# A nanobody on the helices of a DUF7344 domain

The target is the DUF7344 domain-containing protein from Halobacteria.

Target sequence: MRERETATNTPVGVTTPSLDTVFDILADRRRRFVLYHLYDAVDGVSTVEELVDFVAAHEPDDGPSRDELQIALYHIHLPKLEEAGVIEHDQRSETIRYWAQPSLEEWLEHAAYKERDS

Starting nanobody (VHH), numbered sequentially: QVQLVESGGGVVQPGRSLRLSCAASGSISNLLLMGWYRQAPGKQRELVASIFVGSGTTNYADSVKGRFTISRDNSKNTMYLQMNSLKPEDTAVYYCYAFELGPWDDPDGNGVLYWGQGTQVTVSS

Co-folded model of the target and the binder:
Amino acid sequence: MRERETATNTPVGVTTPSLDTVFDILADRRRRFVLYHLYDAVDGVSTVEELVDFVAAHEPDDGPSRDELQIALYHIHLPKLEEAGVIEHDQRSETIRYWAQPSLEEWLEHAAYKERDS
Amino acid sequence: QVQLVESGGGVVQPGRSLRLSCAASGSISNLLLMGWYRQAPGKQRELVASIFVGSGTTNYADSVKGRFTISRDNSKNTMYLQMNSLKPEDTAVYYCYAFELGPWDDPDGNGVLYWGQGTQVTVSS
Repeated sequence: MRERETATNTPVGVTTPSLDTVFDILADRRRRFVLYHLYDAVDGVSTVEELVDFVAAHEPDDGPSRDELQIALYHIHLPKLEEAGVIEHDQRSETIRYWAQPSLEEWLEHAAYKERDS
Repeated sequence: QVQLVESGGGVVQPGRSLRLSCAASGSISNLLLMGWYRQAPGKQRELVASIFVGSGTTNYADSVKGRFTISRDNSKNTMYLQMNSLKPEDTAVYYCYAFELGPWDDPDGNGVLYWGQGTQVTVSS
């Protein structure tokens, strides 16, 4: 199957991450679960509150508290995703827009099947 | 921990074939995928091929489609790269890699990218 040439058709401000960047994004469990939620979100849009709730619901019993997760998402994970061009964070409305990348989505689909759906 | 051991590199003439192997050990049930990178001198690393552990779905770089075939032996956690119709442009150090998602119940749950040491493939007349 021919690889899609989506990089040339991507809106301004959205880029295809390098493979090293994909590995770095997917290395953190919290970042993976943020992306699982966004992947399923209507029009790729979610609130930060919804992301924190989703990640917290999937943490093990001895994992970080919801407050700890909120701090980490705000200061570490969402900034990393935004720097990679995978999301846009509108801090005024506290909304996140996800920018789909074909190669990243293939990895997310398989990762979600392995760790969320199984 | 996953440990990766590569073999099968060498020097061959254009048009010939080589078969690379990568044996993985350790906590294999957590692997998302395995694959091959290559890096020629002065060039960026290039993803060559990958295979998802669960589904067996494969992906290839355009430069190798139809010539290279990635496969995995489910019983031994060994990955292979069959390289046919080799060209001088295929000359590179080939690295196998594996990406592990981490234990499901670990609070840190971090994925880990493992690399092999690399095996040289040289295609020259």

Nothing here was tested at the bench: the structures, and the effects of every mutation, are the output of a structure prediction model.

## CDR1 and CDR3 against the helices

After L33S/P107H, the affinity for the target is predicted to be lower than that of the starting design, the first incumbent. In that design, L33 in CDR1 packs against target W107, while P107 in CDR3 makes only slight contact with target P60. Neither new side chain is placed with confidence. Serine is smaller than leucine and probably covers less of the tryptophan, but the two mutations came together and their shares cannot be separated. The incumbent stays.

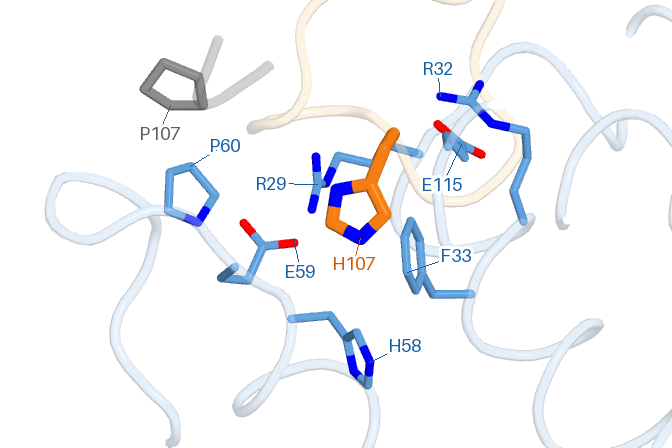
Close-up of P107H laid onto the earlier design's pose, with the old side chain in gray, the new one in orange and target residues, including H58, E59 and P60, in blue. Each close-up shows one of several predicted models, with close polar atoms joined by dashes; the text counts only contacts that most of the models share.

The L32R variant, modelled in complex with the target, is seemingly a weaker binder than the incumbent. L32, the CDR1 neighbor of L33, rests its nonpolar side chain on target H110 and A111. The model does not settle on a reliable position for the arginine. A likely reason for the loss is that a long, positively charged side chain is a poor substitute for a nonpolar one beside an alanine. The leucine is retained.

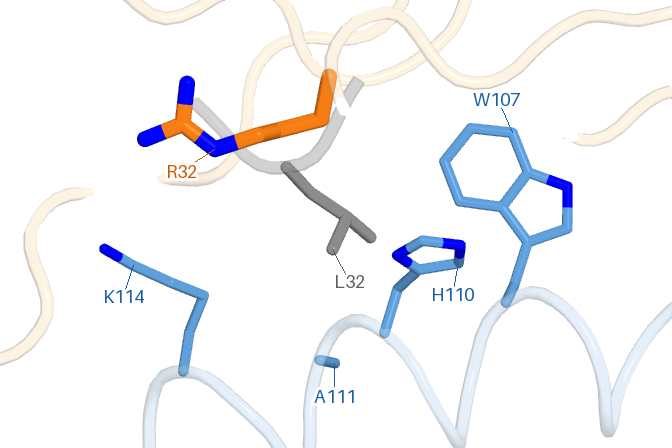
Close-up of L32R beside target W107, H110, A111 and K114.

As for the G111Q variant, it is predicted to bind the target worse than the incumbent. G111 lies in CDR3, where its backbone hydrogen-bonds to the backbone of target A27. With glutamine there, that contact is no longer modelled reliably. Glycine has no side chain to accommodate, so the bulk of glutamine may be what disturbs this close backbone pairing. G111 stays in the incumbent.

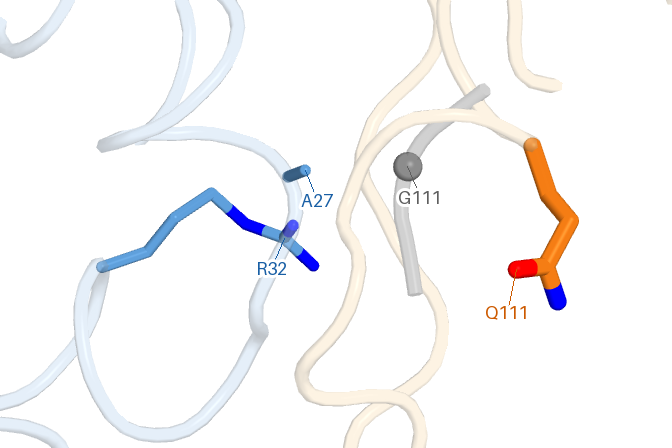
Close-up of G111Q laid onto the earlier design's pose, beside target A27 and R32.

After L32F/G111A, the affinity for the target is again predicted to be lower. The pair changes the CDR1 leucine that packs on target H110 and A111, and the CDR3 glycine whose backbone pairs with that of target A27. Neither replacement has a dependable modelled contact. Phenylalanine is larger than leucine and may fit less well against the helix, but this variant cannot show whether it, the alanine or both are responsible. Neither mutation is carried forward.

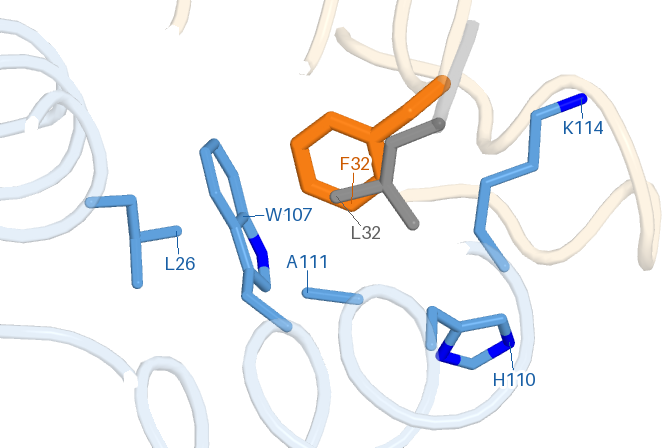
Close-up of L32F beside target residues including W107, H110, A111 and K114.

The L33E variant, modelled in complex with the target, is seemingly a weaker binder than the incumbent. This is the CDR1 position that packs on target W107, now tested alone. The contact made by the glutamate cannot be assigned with confidence. Glutamate brings a negative charge to a place where leucine offered nonpolar surface to an aromatic ring, and that charge is probably costly to bury. L33 remains.

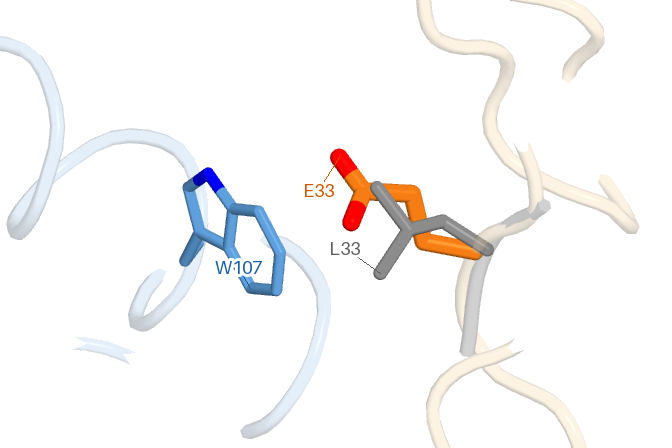
Close-up of L33E laid onto the earlier design's pose, beside target W107.

As for the F99M variant, it is predicted to bind the target worse. F99, in CDR3, packs its ring on target F23 and L26, two nonpolar helix residues. Methionine is also nonpolar, yet its placement is uncertain in the model. Since hydrophobic character is largely kept, the loss of the aromatic ring is the more likely cause. The incumbent keeps F99.

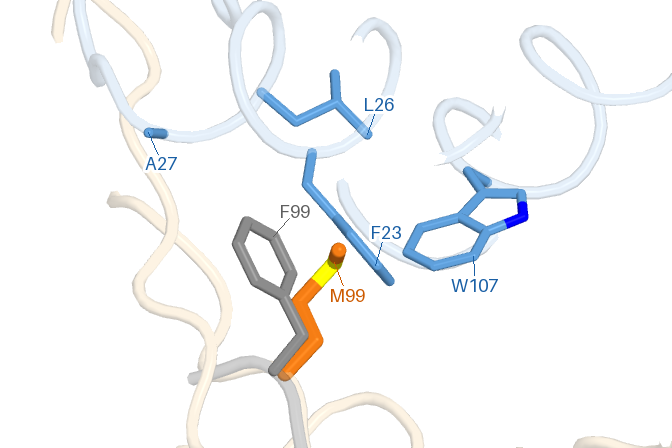
Close-up of F99M laid onto the earlier design's pose, beside target F23, L26, A27 and W107.

After L113K, the affinity for the target is predicted to be lower. L113 sits near the end of CDR3 and packs on target F23, the same phenylalanine that F99 touches. The model gives no trustworthy contact for the lysine. A positive charge is ill suited to replace a nonpolar side chain against a phenylalanine, which plausibly accounts for the result. L113 is kept.

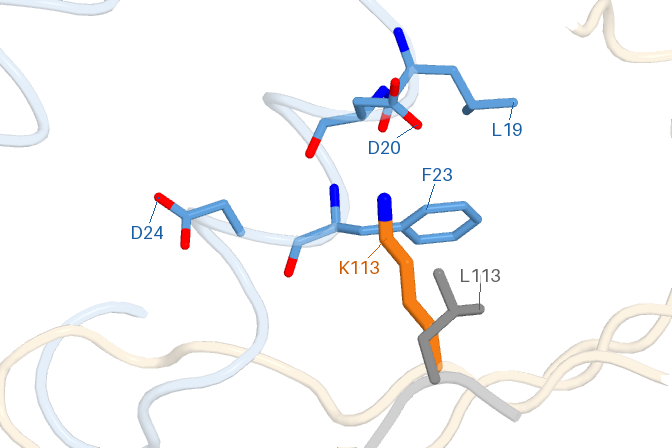
Close-up of L113K laid onto the earlier design's pose, beside target L19, D20, F23 and D24.

## CDR2 beside K114, and CDR1 beside W107

The G54D/P103G variant, modelled in complex with the target, is seemingly a stronger binder than the incumbent. G54, in CDR2, has no steady contact with the target; D54 forms a salt bridge with target K114. Position 103, in CDR3, has no steady target contact either before or after. The new pairing of opposite charges is therefore the likelier source of the gain, though the two mutations were not tested apart. Both are carried forward into the new incumbent.

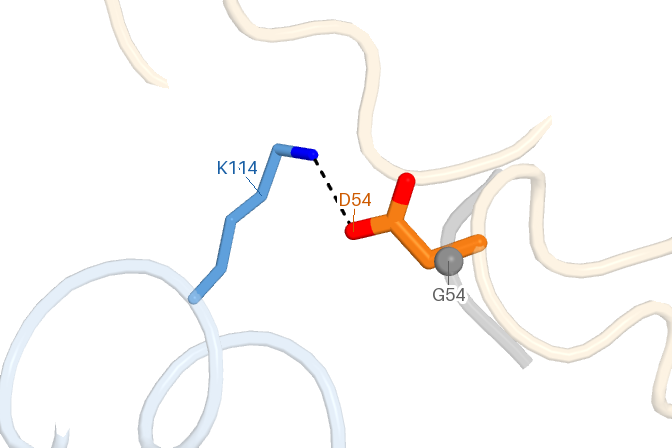
Close-up of G54D beside target K114.

As for the L33N variant, it is predicted to bind the target much better than the incumbent. N33 still packs on target W107, as the leucine did, and neighboring L32 now also packs on target K114. Asparagine is polar but uncharged, and larger than serine, which may let it suit this spot where glutamate and serine did not. Even so, the listed contacts change too little to explain so large an effect. N33 joins the incumbent.

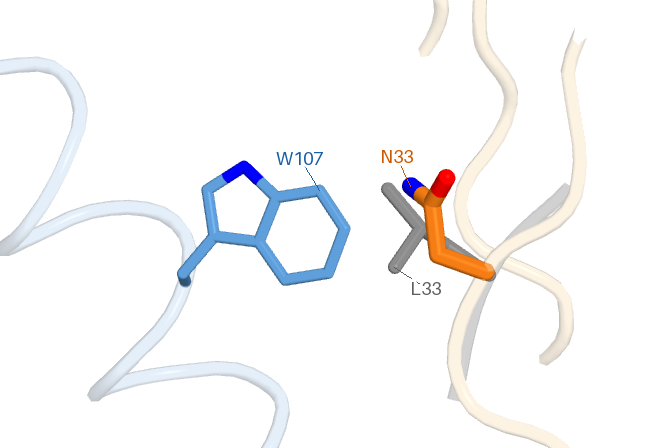
Close-up of L33N beside target W107.

After N30D/F52S, the affinity for the target is predicted to be much lower. N30, in CDR1, only grazes target K114. F52, in CDR2, has a larger role, packing on target E106, W107 and H110. Neither replacement is confidently positioned. Serine lacks the broad aromatic surface of phenylalanine, a probable contributor to the loss, but the share due to N30D is unknown. The incumbent is unchanged.

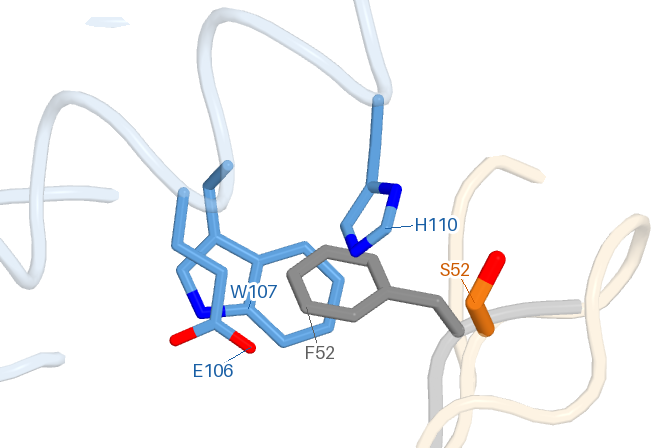
Close-up of F52S beside target E106, W107 and H110.

The D54W/L101M variant, modelled in complex with the target, is seemingly a weaker binder than the incumbent. W54 gives up the CDR2 salt bridge with target K114 and packs on target Y113 and K114 instead. In CDR3, M101 keeps the packing of L101 on target R32, A111 and K114. In CDR1, L31 loses its backbone hydrogen bond to K114 and L32 its packing there. Loss of the charge pairing may matter most, but the pair leaves this open. D54 and L101 stay.

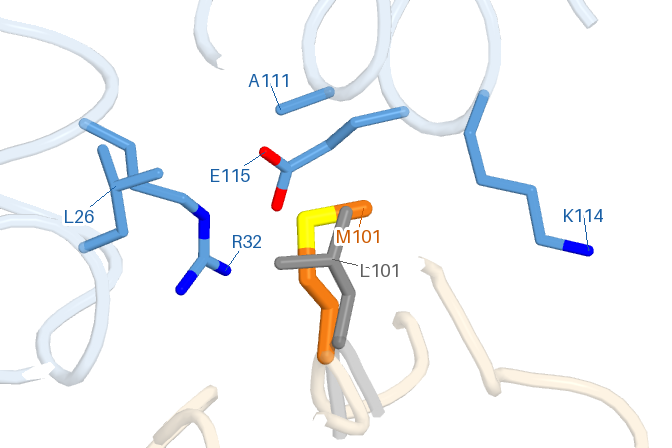
Close-up of L101M beside target residues including R32, A111, K114 and E115.

As for the L32F/N33L variant, it is predicted to bind the target much worse. Yet F32 packs on the same target residues as L32 does in the incumbent, namely W107, H110, A111 and K114, and L33 packs on W107 just as N33 does. The listed contacts therefore do not explain the drop. N33L does undo a mutation that was strongly favored on its own, so it may well contribute, with an unknown share from phenylalanine. L32 and N33 remain.

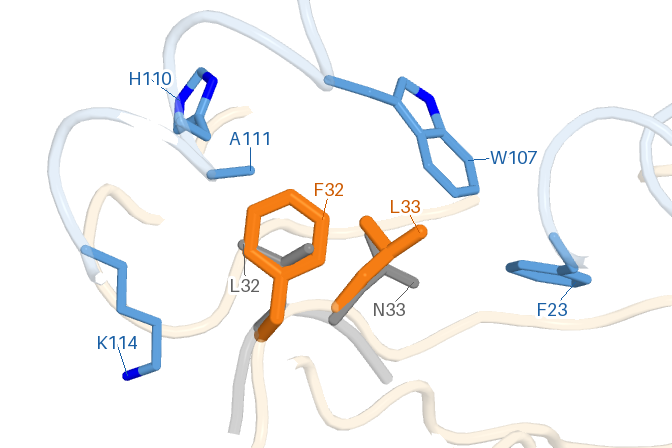
Close-up of L32F/N33L beside target F23, W107, H110, A111 and K114.

## The far side of CDR3, and CDR2 again

After D108N/L113F, the affinity for the target is predicted to be lower. D108, in CDR3, lightly touches target R29 and R30, and N108 does the same. F113 keeps the packing on target F23, and L101 gains contact with target E115. Asparagine lacks the negative charge that aspartate holds near two arginines, which could explain part of the loss, though the effect of F113 is not separated. Neither mutation is carried forward.

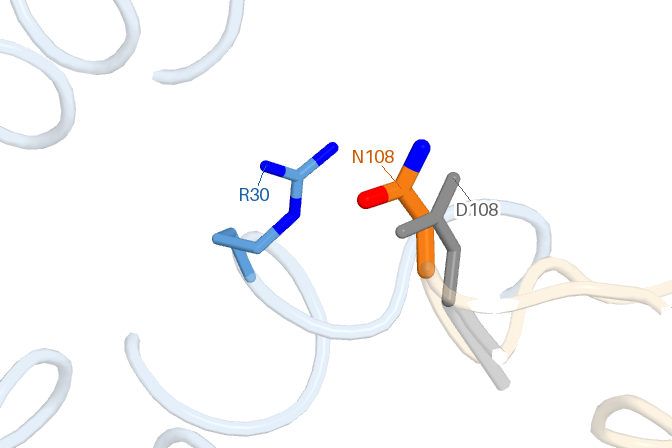
Close-up of D108N beside target R30.

The F52G/D54A variant, modelled in complex with the target, is seemingly a much weaker binder than the incumbent. F52 packs on target E106, W107 and H110, while D54 holds the salt bridge with target K114. Neither glycine nor alanine has a reliably modelled contact. Between them, the mutations remove an aromatic ring and a negative charge, either of which could plausibly be costly. The incumbent keeps both F52 and D54.

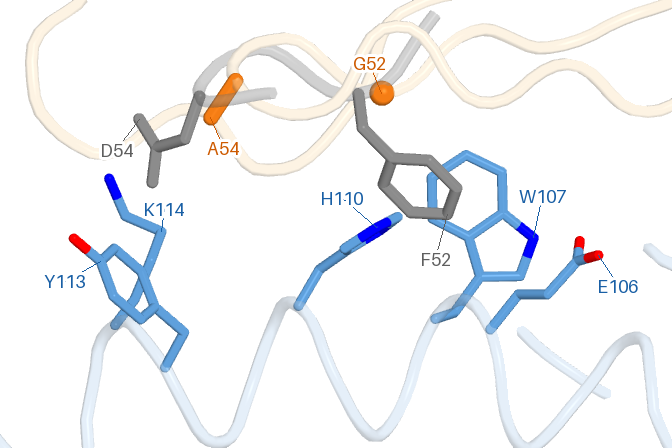
Close-up of F52G/D54A beside target E106, W107, H110, Y113 and K114.

## CDR1 at K114, and CDR3 at A27

As for the L31D variant, it is predicted to bind the target much worse. L31, in CDR1, contacts target K114 through a backbone hydrogen bond, not through its side chain. The position of the aspartate is uncertain. A negative charge near a lysine might have been expected to help, so simple charge pairing does not account for this result, and the contacts offer no clear alternative. L31 stays for now.

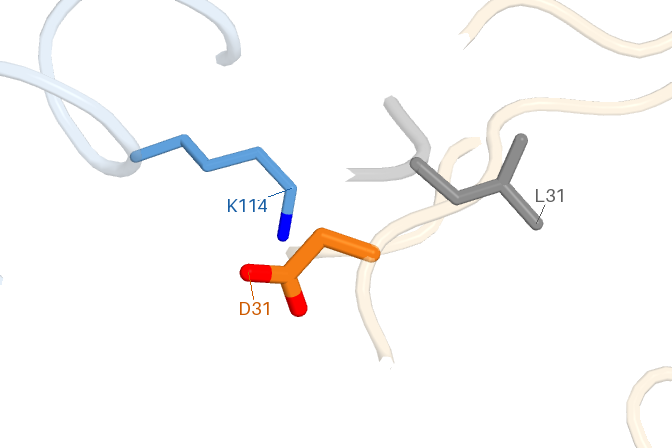
Close-up of L31D laid onto the earlier design's pose, beside target K114.

After L31I/G111A, the affinity for the target is predicted to be higher. In CDR1, I31 touches target K114 only lightly and no longer makes the backbone hydrogen bond; S29 makes one to K114 instead, while L32 loses its packing there. In CDR3, A111 keeps the backbone pairing with target A27 and also packs on it, and L101 gains packing on target E115. The small nonpolar side chain of alanine may help, but the pair does not isolate it. Both mutations enter the new incumbent.

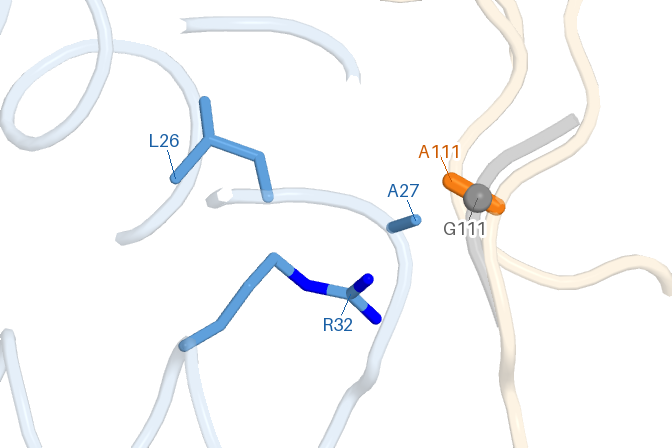
Close-up of G111A beside target L26, A27 and R32.

## The edge of CDR2 at E106

The T57S variant, modelled in complex with the target, is seemingly no different as a binder from the incumbent. T57, in CDR2, brushes target E106 and H110, whereas S57 forms a hydrogen bond to E106. Both side chains are small and carry a hydroxyl group, which fits a near-neutral exchange. Why the added hydrogen bond brings no predicted gain is not clear from the contacts. The incumbent keeps T57.

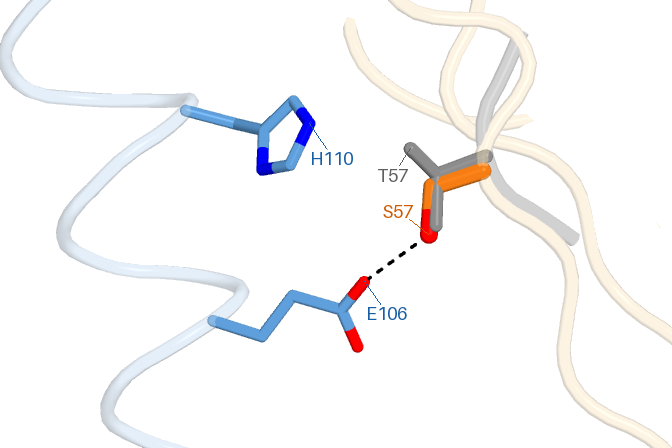
Close-up of T57S beside target E106 and H110.

## The assembled interface

The best design overall is the incumbent carrying L31I, L33N, G54D, P103G and G111A. It is predicted to bind much better than the starting nanobody, and its modelled interface is confident.

Final nanobody: QVQLVESGGGVVQPGRSLRLSCAASGSISNILNMGWYRQAPGKQRELVASIFVDSGTTNYADSVKGRFTISRDNSKNTMYLQMNSLKPEDTAVYYCYAFELGGWDDPDGNAVLYWGQGTQVTVSS

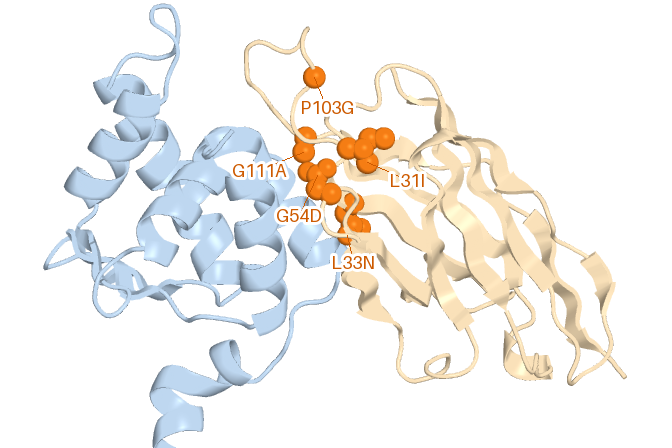
The whole final complex, with the target in pale blue, the binder in pale orange and the side chains that differ from the start as orange spheres.

## What this target wants from a binder

The predictions favor a binder that covers two neighboring patches. On the first, around target L19, F23, L26 and A27, CDR3 supplies nonpolar side chains. F99 is best left aromatic, since methionine is disfavored, and L113 is best left as leucine: lysine is disfavored, and phenylalanine fared poorly alongside D108N. Position 111 needs a small residue. Glutamine is disfavored there, while alanine belongs to one favored pair and one disfavored pair. In the framework, Y37 and L47 pack on this patch and R45 pairs with target D20; none of these was varied, so keeping them is simply the cautious choice.

On the second patch, from target E106 to E115, position 33 favors asparagine against W107. Glutamate is disfavored, serine did poorly in a pair, and a return to leucine accompanied a large loss. Position 32 favors leucine over arginine, and probably over phenylalanine, which appeared only in losing pairs. Position 31 accepts isoleucine in a favored pair but not aspartate. In CDR2, F52 should probably stay aromatic, as both pairs that removed it lost heavily. An acidic residue at 54 suits K114, although every test of that position came with a second mutation. Position 57 tolerates either threonine or serine.

The main things to avoid are charged side chains in the nonpolar contacts at 32, 33 and 113, and bulk at 111. Matching charge to charge is promising at 54, but the aspartate at 31 shows that proximity to a lysine is not enough by itself.